# Minibinder design against a Deinococcus putative gamma-glutamylcyclotransferase

Target sequence: MTPPDSPALTTVFVYGTLMPGERNEHVARQGGDFQARPATLSGYRLIDLRPEAYPGVVSGTDTDMVTGYALTYAPAEWPTVLSFLDALEGLHETPPLYRRAAVTVQVAGQDEPAWVYLYARADRLAQAGAQTVASGDWRTVSDRALPATGDR

Starting binder: QLSRYAKRIFRALLVAVINRLRRRNADDEDIEDALRDALGHFFRENGISPDREREILRRAVRFVRRLLRNNGNPEDYEEEFADIL

Predicted starting complex, target first:
Amino acid sequence: MTPPDSPALTTVFVYGTLMPGERNEHVARQGGDFQARPATLSGYRLIDLRPEAYPGVVSGTDTDMVTGYALTYAPAEWPTVLSFLDALEGLHETPPLYRRAAVTVQVAGQDEPAWVYLYARADRLAQAGAQTVASGDWRTVSDRALPATGDR
Amino acid sequence: QLSRYAKRIFRALLVAVINRLRRRNADDEDIEDALRDALGHFFRENGISPDREREILRRAVRFVRRLLRNNGNPEDYEEEFADIL
């Protein structure tokens, strides 16, 4: 017997503008109703992308960690929510802006599976304006609320 | 001109509207109301003038109506989202 991991997984880890209290929380709510819980993602690095003024997450070392939220949706809504998140994260662009991966996050000291959107444009990461957020926490970036004027 | 970031937000909001209208089996009369409700904040945040807002809504209604009548998947219309703005 194999439990259906993918169909049962209706949690996405968010770490940027979609977080509660951040500038696009209202956009996240348009995709569906969710319960938000503080979470961390170990082994990944948070990147501030300028002038885009939104973050990306990439693989990091075992001492890297990203702070964010686990957003959990009702299973019946998940196929619709997934379609919305993929559109928002540019998954179907050529080349993709982000790619979706399954990861393990910590929520209240417990490991939980979650989806995450990882930044997918390697060429962009090699260019100026891509900088590691040392804290791993987008909320520490003091100028993160600048107007969205980036070309990317 | 709206940034690529704003265009991605717009695209996602249209997908959310399409999904809601399908779940409700909404008719053509509901499309404009749903779009006004979903896009209002977007227009204000991006400084969209009333005249431009009206034009974008007209194009969005036409696109969503066509997509719903064709039972289309939004990901198959990636390029057409940009034409609405």

All structures and binding effects described here are computed predictions, not measurements.

## 1. A12V/L13F

In the binder's first helix, Ala12 rests against target Phe84 and Leu88, and Leu13 against target Val27 and Gln30. With both enlarged, predicted affinity falls sharply, and the variant cannot be placed reliably on the target. The added bulk may hold the helix away from this largely hydrophobic patch, though either mutation could be responsible.

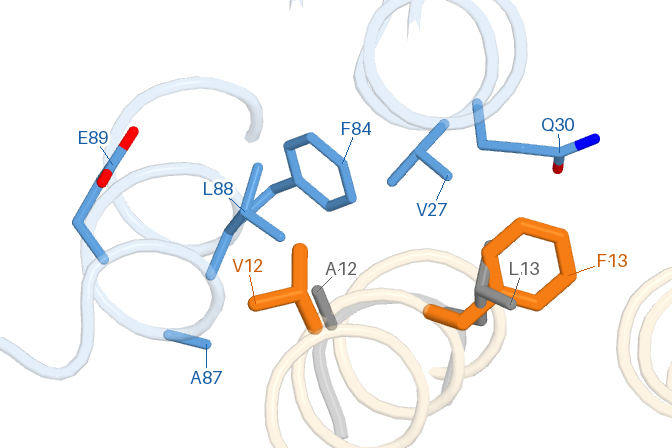
A12V/L13F overlaid on the earlier pose near target Val27, Gln30, Phe84 and Leu88, with old side chains gray, new ones orange and target residues blue. Here and below, any dashes link polar atoms that lie close in one sampled model; a bond that most other predictions lack is treated as absent in the text.

## 2. H41R

His41, in the binder's second helix, lies against target His26 and hydrogen-bonds to it. Predicted affinity increases, and H41R joins the running best. Arginine makes the same contacts, so the gain has no evident cause, although its longer reach may allow better geometry.

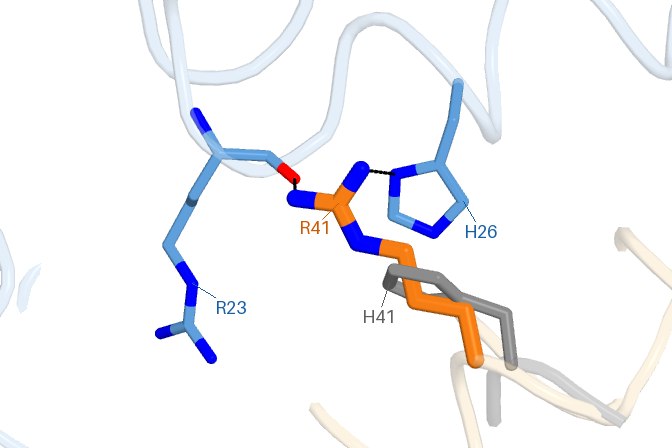
H41R with target Arg23 and His26.

## 3. E78S

Glu78, in the binder's fourth helix, only grazes target His92. The mutation is predicted to be harmless but no real help, and it is not kept. Serine makes no lasting contact, while binder Glu75 settles against His92. Glu78 apparently contributes little here.

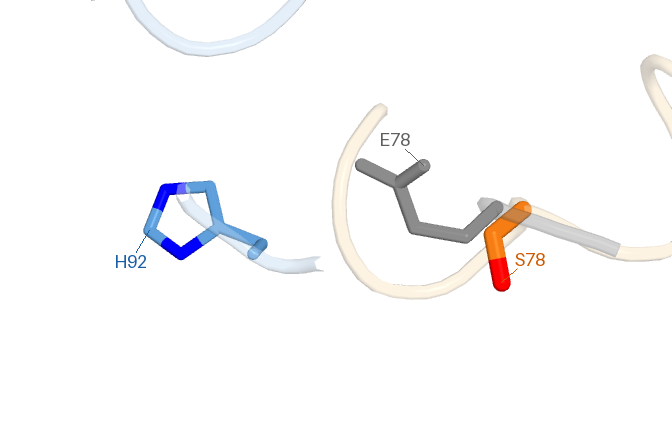
E78S with target His92.

## 4. A38V/E75N

Binder Ala38, in the second helix, hardly reaches target Gln30, and binder Glu75 is similarly marginal at target His92. Predicted affinity rises, and both mutations are carried forward.

Val38 now packs against Gln30 and Asn75 against His92. Binder Arg8 trades its salt bridge with target Glu93 for one with Glu89 and hydrogen-bonds to the target's Leu88 backbone, while binder Leu13 leaves target Val27. Firmer packing at the interface edges is a plausible reason for the gain, but neither mutation is tested alone.

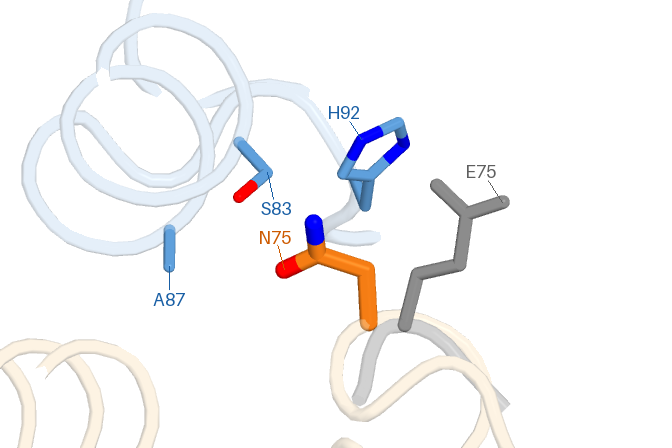
E75N with target Ser83, Ala87 and His92.

## 5. V38R/E45Q

Binder Val38 sits against target Gln30, and Glu45, further along the same helix, brushes target His26. This pair is expected to reduce affinity greatly and is dropped.

Arg38 still touches Gln30, and Gln45 gains a hydrogen bond to His26. In the binder's first helix, however, Val15, Ala16 and Asn19 lose contacts with target Phe84, Gln30 and Thr80, respectively. The long arginine may be nudging that helix out of place.

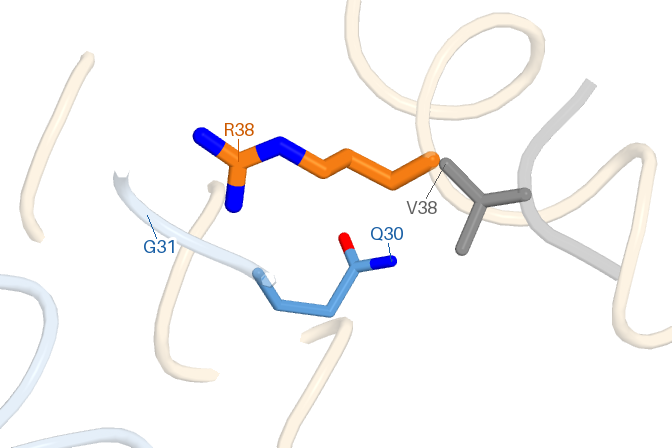
V38R with target Gln30 and Gly31.

## 6. R11Q/A12V

Binder Arg11 forms a salt bridge with target Glu93, and it packs against target Ala87 and hydrogen-bonds to its backbone. Binder Ala12 touches target Phe84 and Leu88. Predicted affinity decreases steeply, so the running best stands.

Gln11, shorter and neutral, loses steady contact with the target. Val12 keeps its partners and adds Ala87, but binder Arg8 shifts from target Glu89 back to Glu93. Losing the Arg11 anchor probably matters, and valine may also fit poorly.

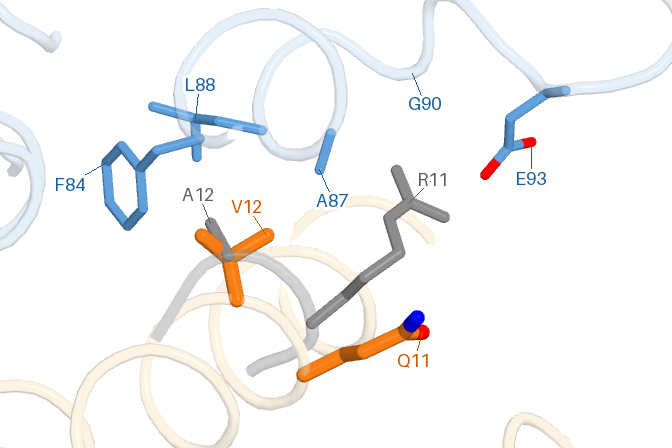
R11Q/A12V with target Phe84, Ala87, Leu88 and Glu93.

## 7. Y5D/I9W

Early in the binder's first helix, Tyr5 hydrogen-bonds to target Thr17 and Asn24 and packs against Tyr54 and Ala148. Binder Ile9 touches target Val27. The variant is predicted to impair binding severely and is set aside.

Asp5 contacts only target Tyr54, now with a hydrogen bond. Trp9 spreads across target Asn24, Val27 and Leu88, but binder Arg8 loses its bridge to target Glu89, and Arg11 its bond to the target's Ala87 backbone. Tryptophan's wider footprint seemingly cannot replace tyrosine's combination of ring packing and hydrogen bonding.

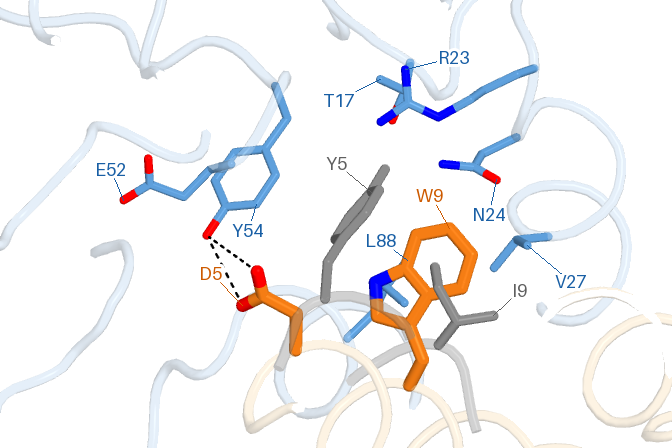
Y5D/I9W with target Thr17, Asn24, Val27, Tyr54 and Leu88.

## 8. A12V/R41K

Binder Ala12 faces target Phe84 and Leu88, while binder Arg41 lies against and hydrogen-bonds to target His26. Predicted affinity falls heavily, with no trustworthy pose, and the variant is discarded.

Lysine keeps the charge but lacks arginine's flat guanidinium group, which may matter. Still, A12V has now accompanied large predicted losses with three different partners, suggesting that a branched side chain does not suit position 12.

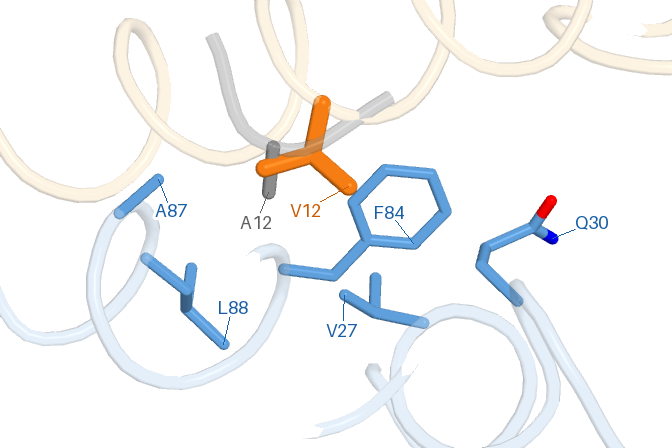
A12V with target Val27, Gln30, Phe84, Ala87 and Leu88.

## 9. R4W/R8E

Binder Arg4 touches target Asp151 and Arg152, close to the like charge of target Arg121. Binder Arg8 bridges to target Glu89, hydrogen-bonds to the Leu88 backbone and rests on Leu97. The pair is predicted to be very harmful, leaves the binding mode uncertain and is not kept. Charge reversal is a likely cause, since Glu8 would face the target's acidic Glu89 and Glu93.

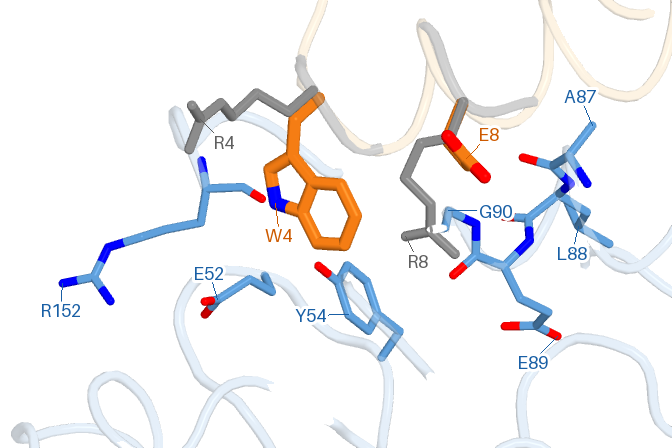
R4W/R8E overlaid on the earlier pose near target Tyr54, Leu88, Glu89 and Arg152.

## 10. Y5R/R41Q

These mutations replace binder Tyr5, which bonds to target Thr17 and Asn24 and packs against Tyr54 and Ala148, and binder Arg41, the partner of target His26. Predicted affinity decreases, leaving the running best unchanged.

Arg5 keeps Thr17 and Tyr54 but loses Asn24 and Ala148, and binder Arg8 lets go of target Leu88 and Glu89. Gln41 preserves the His26 contacts, and binder Glu45 adds a hydrogen bond there. The contact losses thus point toward position 5, though Gln41 could share the cost.

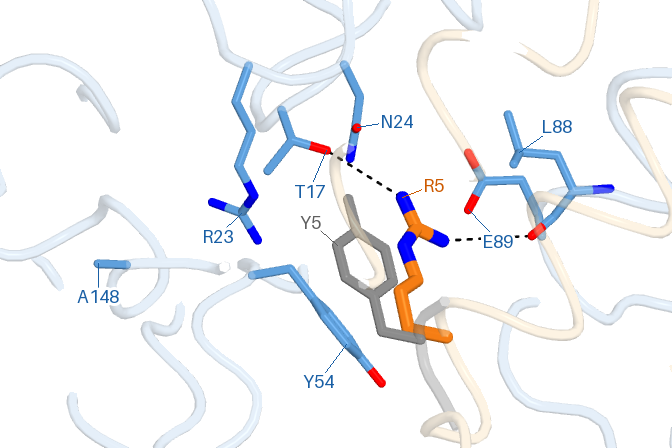
Y5R with target Thr17, Asn24, Tyr54 and Ala148.

## 11. R4G/V38Q

Binder Arg4 lies against target Asp151 and Arg152, and binder Val38 against target Gln30. A large fall in predicted affinity rules this variant out.

Gly4 and Gln38 retain only glancing contact with Asp151 and Gln30, respectively. Binder Arg8 swaps target Leu88 and Glu89 for Glu93 and the Arg152 backbone, and binder Val15 leaves target Phe84. Weaker packing at both sites may explain the loss, and glycine may also loosen the start of the helix.

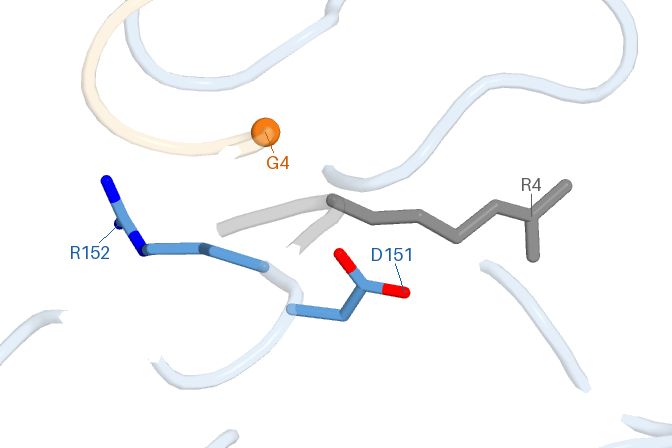
R4G with target Asp151 and Arg152.

## 12. A12P/R20A

Binder Ala12 packs against target Phe84 and Leu88, and Arg20, later in the same helix, hydrogen-bonds to target Gln30. The mutations are expected to reduce affinity drastically and are dropped; no dependable pose emerges. Proline lacks a backbone amide hydrogen and probably distorts the main binding helix, while alanine cannot supply arginine's side-chain hydrogen bond.

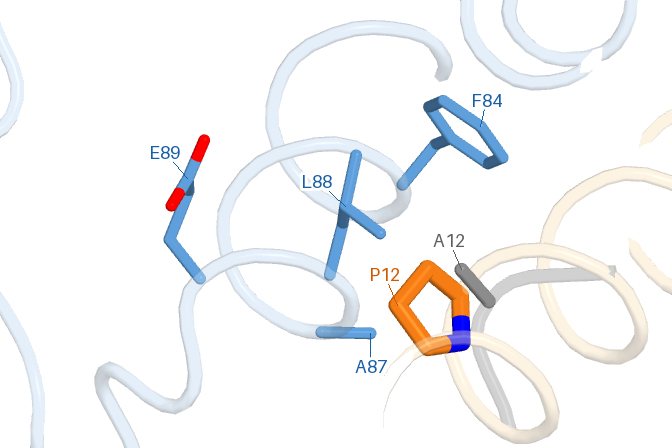
A12P overlaid on the earlier pose near target Phe84, Ala87, Leu88 and Glu89.

## 13. R8K/N19T

Binder Arg8 engages target Leu88, Glu89 and Leu97. Binder Asn19 lies against target Thr80 and hydrogen-bonds to its backbone and to Ser83. Predicted affinity falls sharply, and the variant, whose placement is unreliable, is not kept.

Both mutations look conservative. Lysine, however, offers fewer hydrogen-bonding directions than arginine, and threonine is shorter than asparagine and branched near the backbone. Either difference could matter.

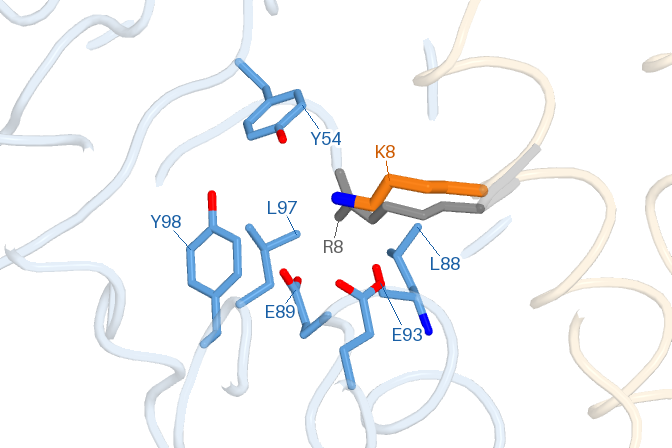
R8K with target Leu88, Glu89, Glu93 and Leu97.

## 14. I9N/R11K

Binder Ile9 makes a hydrophobic contact with target Val27, and binder Arg11 holds target Ala87 and Glu93. The variant is predicted to impair binding greatly, so the running best stays.

The binder shifts on the target. Asn9 now hydrogen-bonds to target Ser83, Lys11 has no steady partner, and binder Tyr5 loses its bonds to target Thr17 and Asn24. Ile9 and Arg11 may together help fix the helix's position.

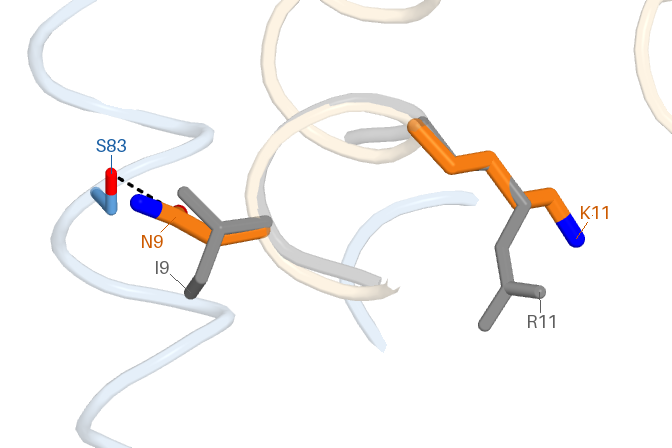
I9N/R11K near target Ser83, with the previous binder overlaid on the new pose.

## 15. I9Q/R20V

Binder Ile9 rests on target Val27, and binder Arg20 hydrogen-bonds to target Gln30. Predicted affinity decreases markedly, without a credible pose, and both mutations are discarded. Each plausibly mismatches its surroundings: polar glutamine meets a hydrophobic surface, while valine has no side-chain donor for Gln30.

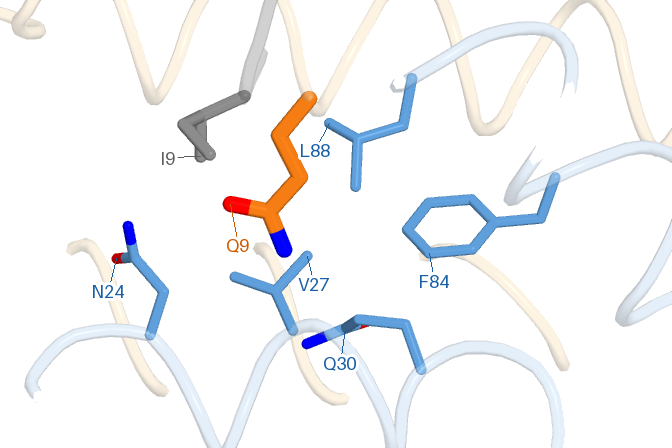
I9Q with target Asn24, Val27, Gln30, Phe84 and Leu88.

## 16. R4W/A16M

Binder Arg4 touches target Asp151 and Arg152, and binder Ala16 sits against target Gln30 and Phe84. The combination is predicted to be harmful and is not carried forward.

Trp4 packs against target Tyr54, Leu97 and Arg152, and Met16 adds target Thr80 to alanine's partners. Binder Tyr5, however, loses Tyr54 and its hydrogen bonds to target Thr17 and Asn24. Tryptophan may be displacing it, so the result says little about methionine alone.

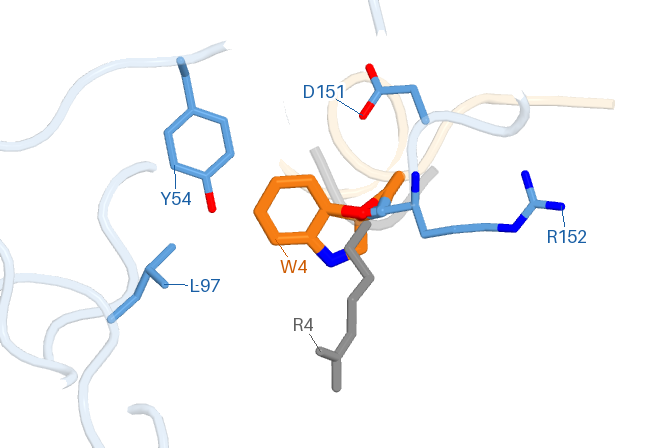
R4W with target Tyr54, Leu97, Asp151 and Arg152.

## 17. S3R/V38F

Ser3, in the binder's opening loop, touches target Ala148, while binder Val38 meets target Gln30. Predicted affinity falls a long way, and the running best is retained.

Arg3 forms a salt bridge with target Asp151 and packs against Arg152, but binder Arg4 loses Asp151, so one contact may merely replace another. Phe38 stays on Gln30 while binder Ala16 loses it, as happens with Arg38. This suggests crowding by large residues at position 38.

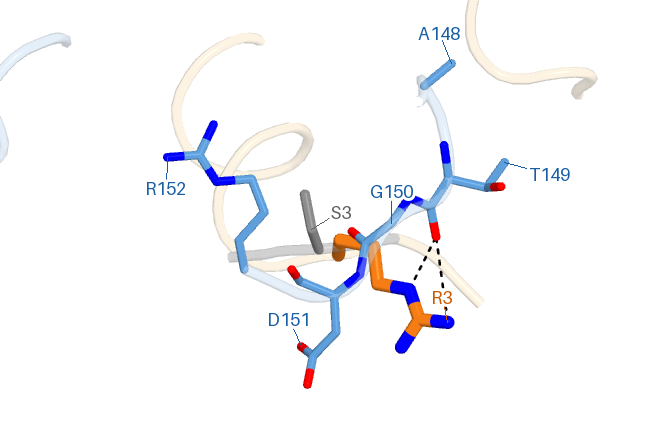
S3R with target Ala148, Asp151 and Arg152.

## 18. A16L/D28E

Binder Ala16 contacts target Gln30 and Phe84, whereas Asp28, in the binder's second helix, has no stable target contact. The pair is expected to enhance affinity, and both mutations are kept.

Leu16 packs against target Gly31 and Phe84. Binder Leu13 gains Phe84 and Ala12 gains target Ala87, although binder Val15 leaves Phe84 and Asn19 loses its bond to the target's Thr80 backbone. Glu28 remains away from the target. Better hydrophobic filling by leucine is the likelier explanation, though an indirect effect of Glu28 cannot be excluded.

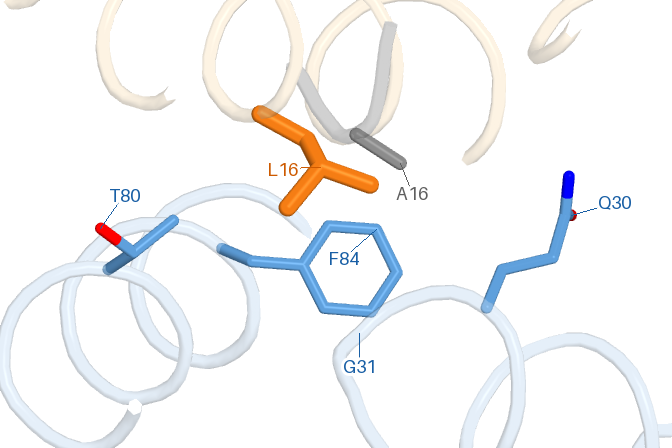
A16L with target Gln30, Gly31, Thr80 and Phe84.

## Final design

The best design overall carries A16L/D28E/A38V/H41R/E75N. Its predicted affinity is far higher than the starting binder's, and its interface is modelled with confidence.

Final binder: QLSRYAKRIFRALLVLVINRLRRRNADEEDIEDALRDVLGRFFRENGISPDREREILRRAVRFVRRLLRNNGNPNDYEEEFADIL

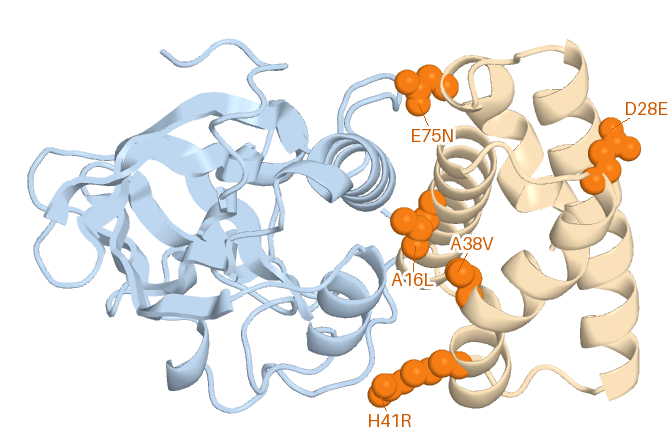
The final complex, with the target pale blue, the binder pale orange and side chains that differ from the start shown as orange spheres.

## What this target wants from a binder

The predictions favor a helix laid across target Val27, Phe84, Ala87 and Leu88. On the binder, that means aliphatic residues at positions 9, 13, 15 and 16, with a small alanine at 12. Leucine is accommodated at 16, whereas every variant with valine or proline at 12, or tryptophan or a polar residue at 9, loses substantial predicted affinity.

Polar anchors surround this core. Binder Tyr5 suits target Thr17, Asn24 and Tyr54. Binder Arg8 and Arg11 complement the target's acidic loop, both pairing with Glu93 in the final model, and binder Arg20 bonds to the target's Gln30 backbone. At the edges, the models favor compact Val38 beside target Gln30, Arg41 against target His26, and Asn75 at target His92.

The predictions argue against removing or reversing the charges at binder positions 8 and 11, assuming lysine can replace arginine, or adding bulk at 38. They also discourage new contacts, such as those of Trp4, that come at the expense of Tyr5's. Most of these preferences come from paired mutations and remain inferences; H41R is the only predicted gain isolated to a single mutation.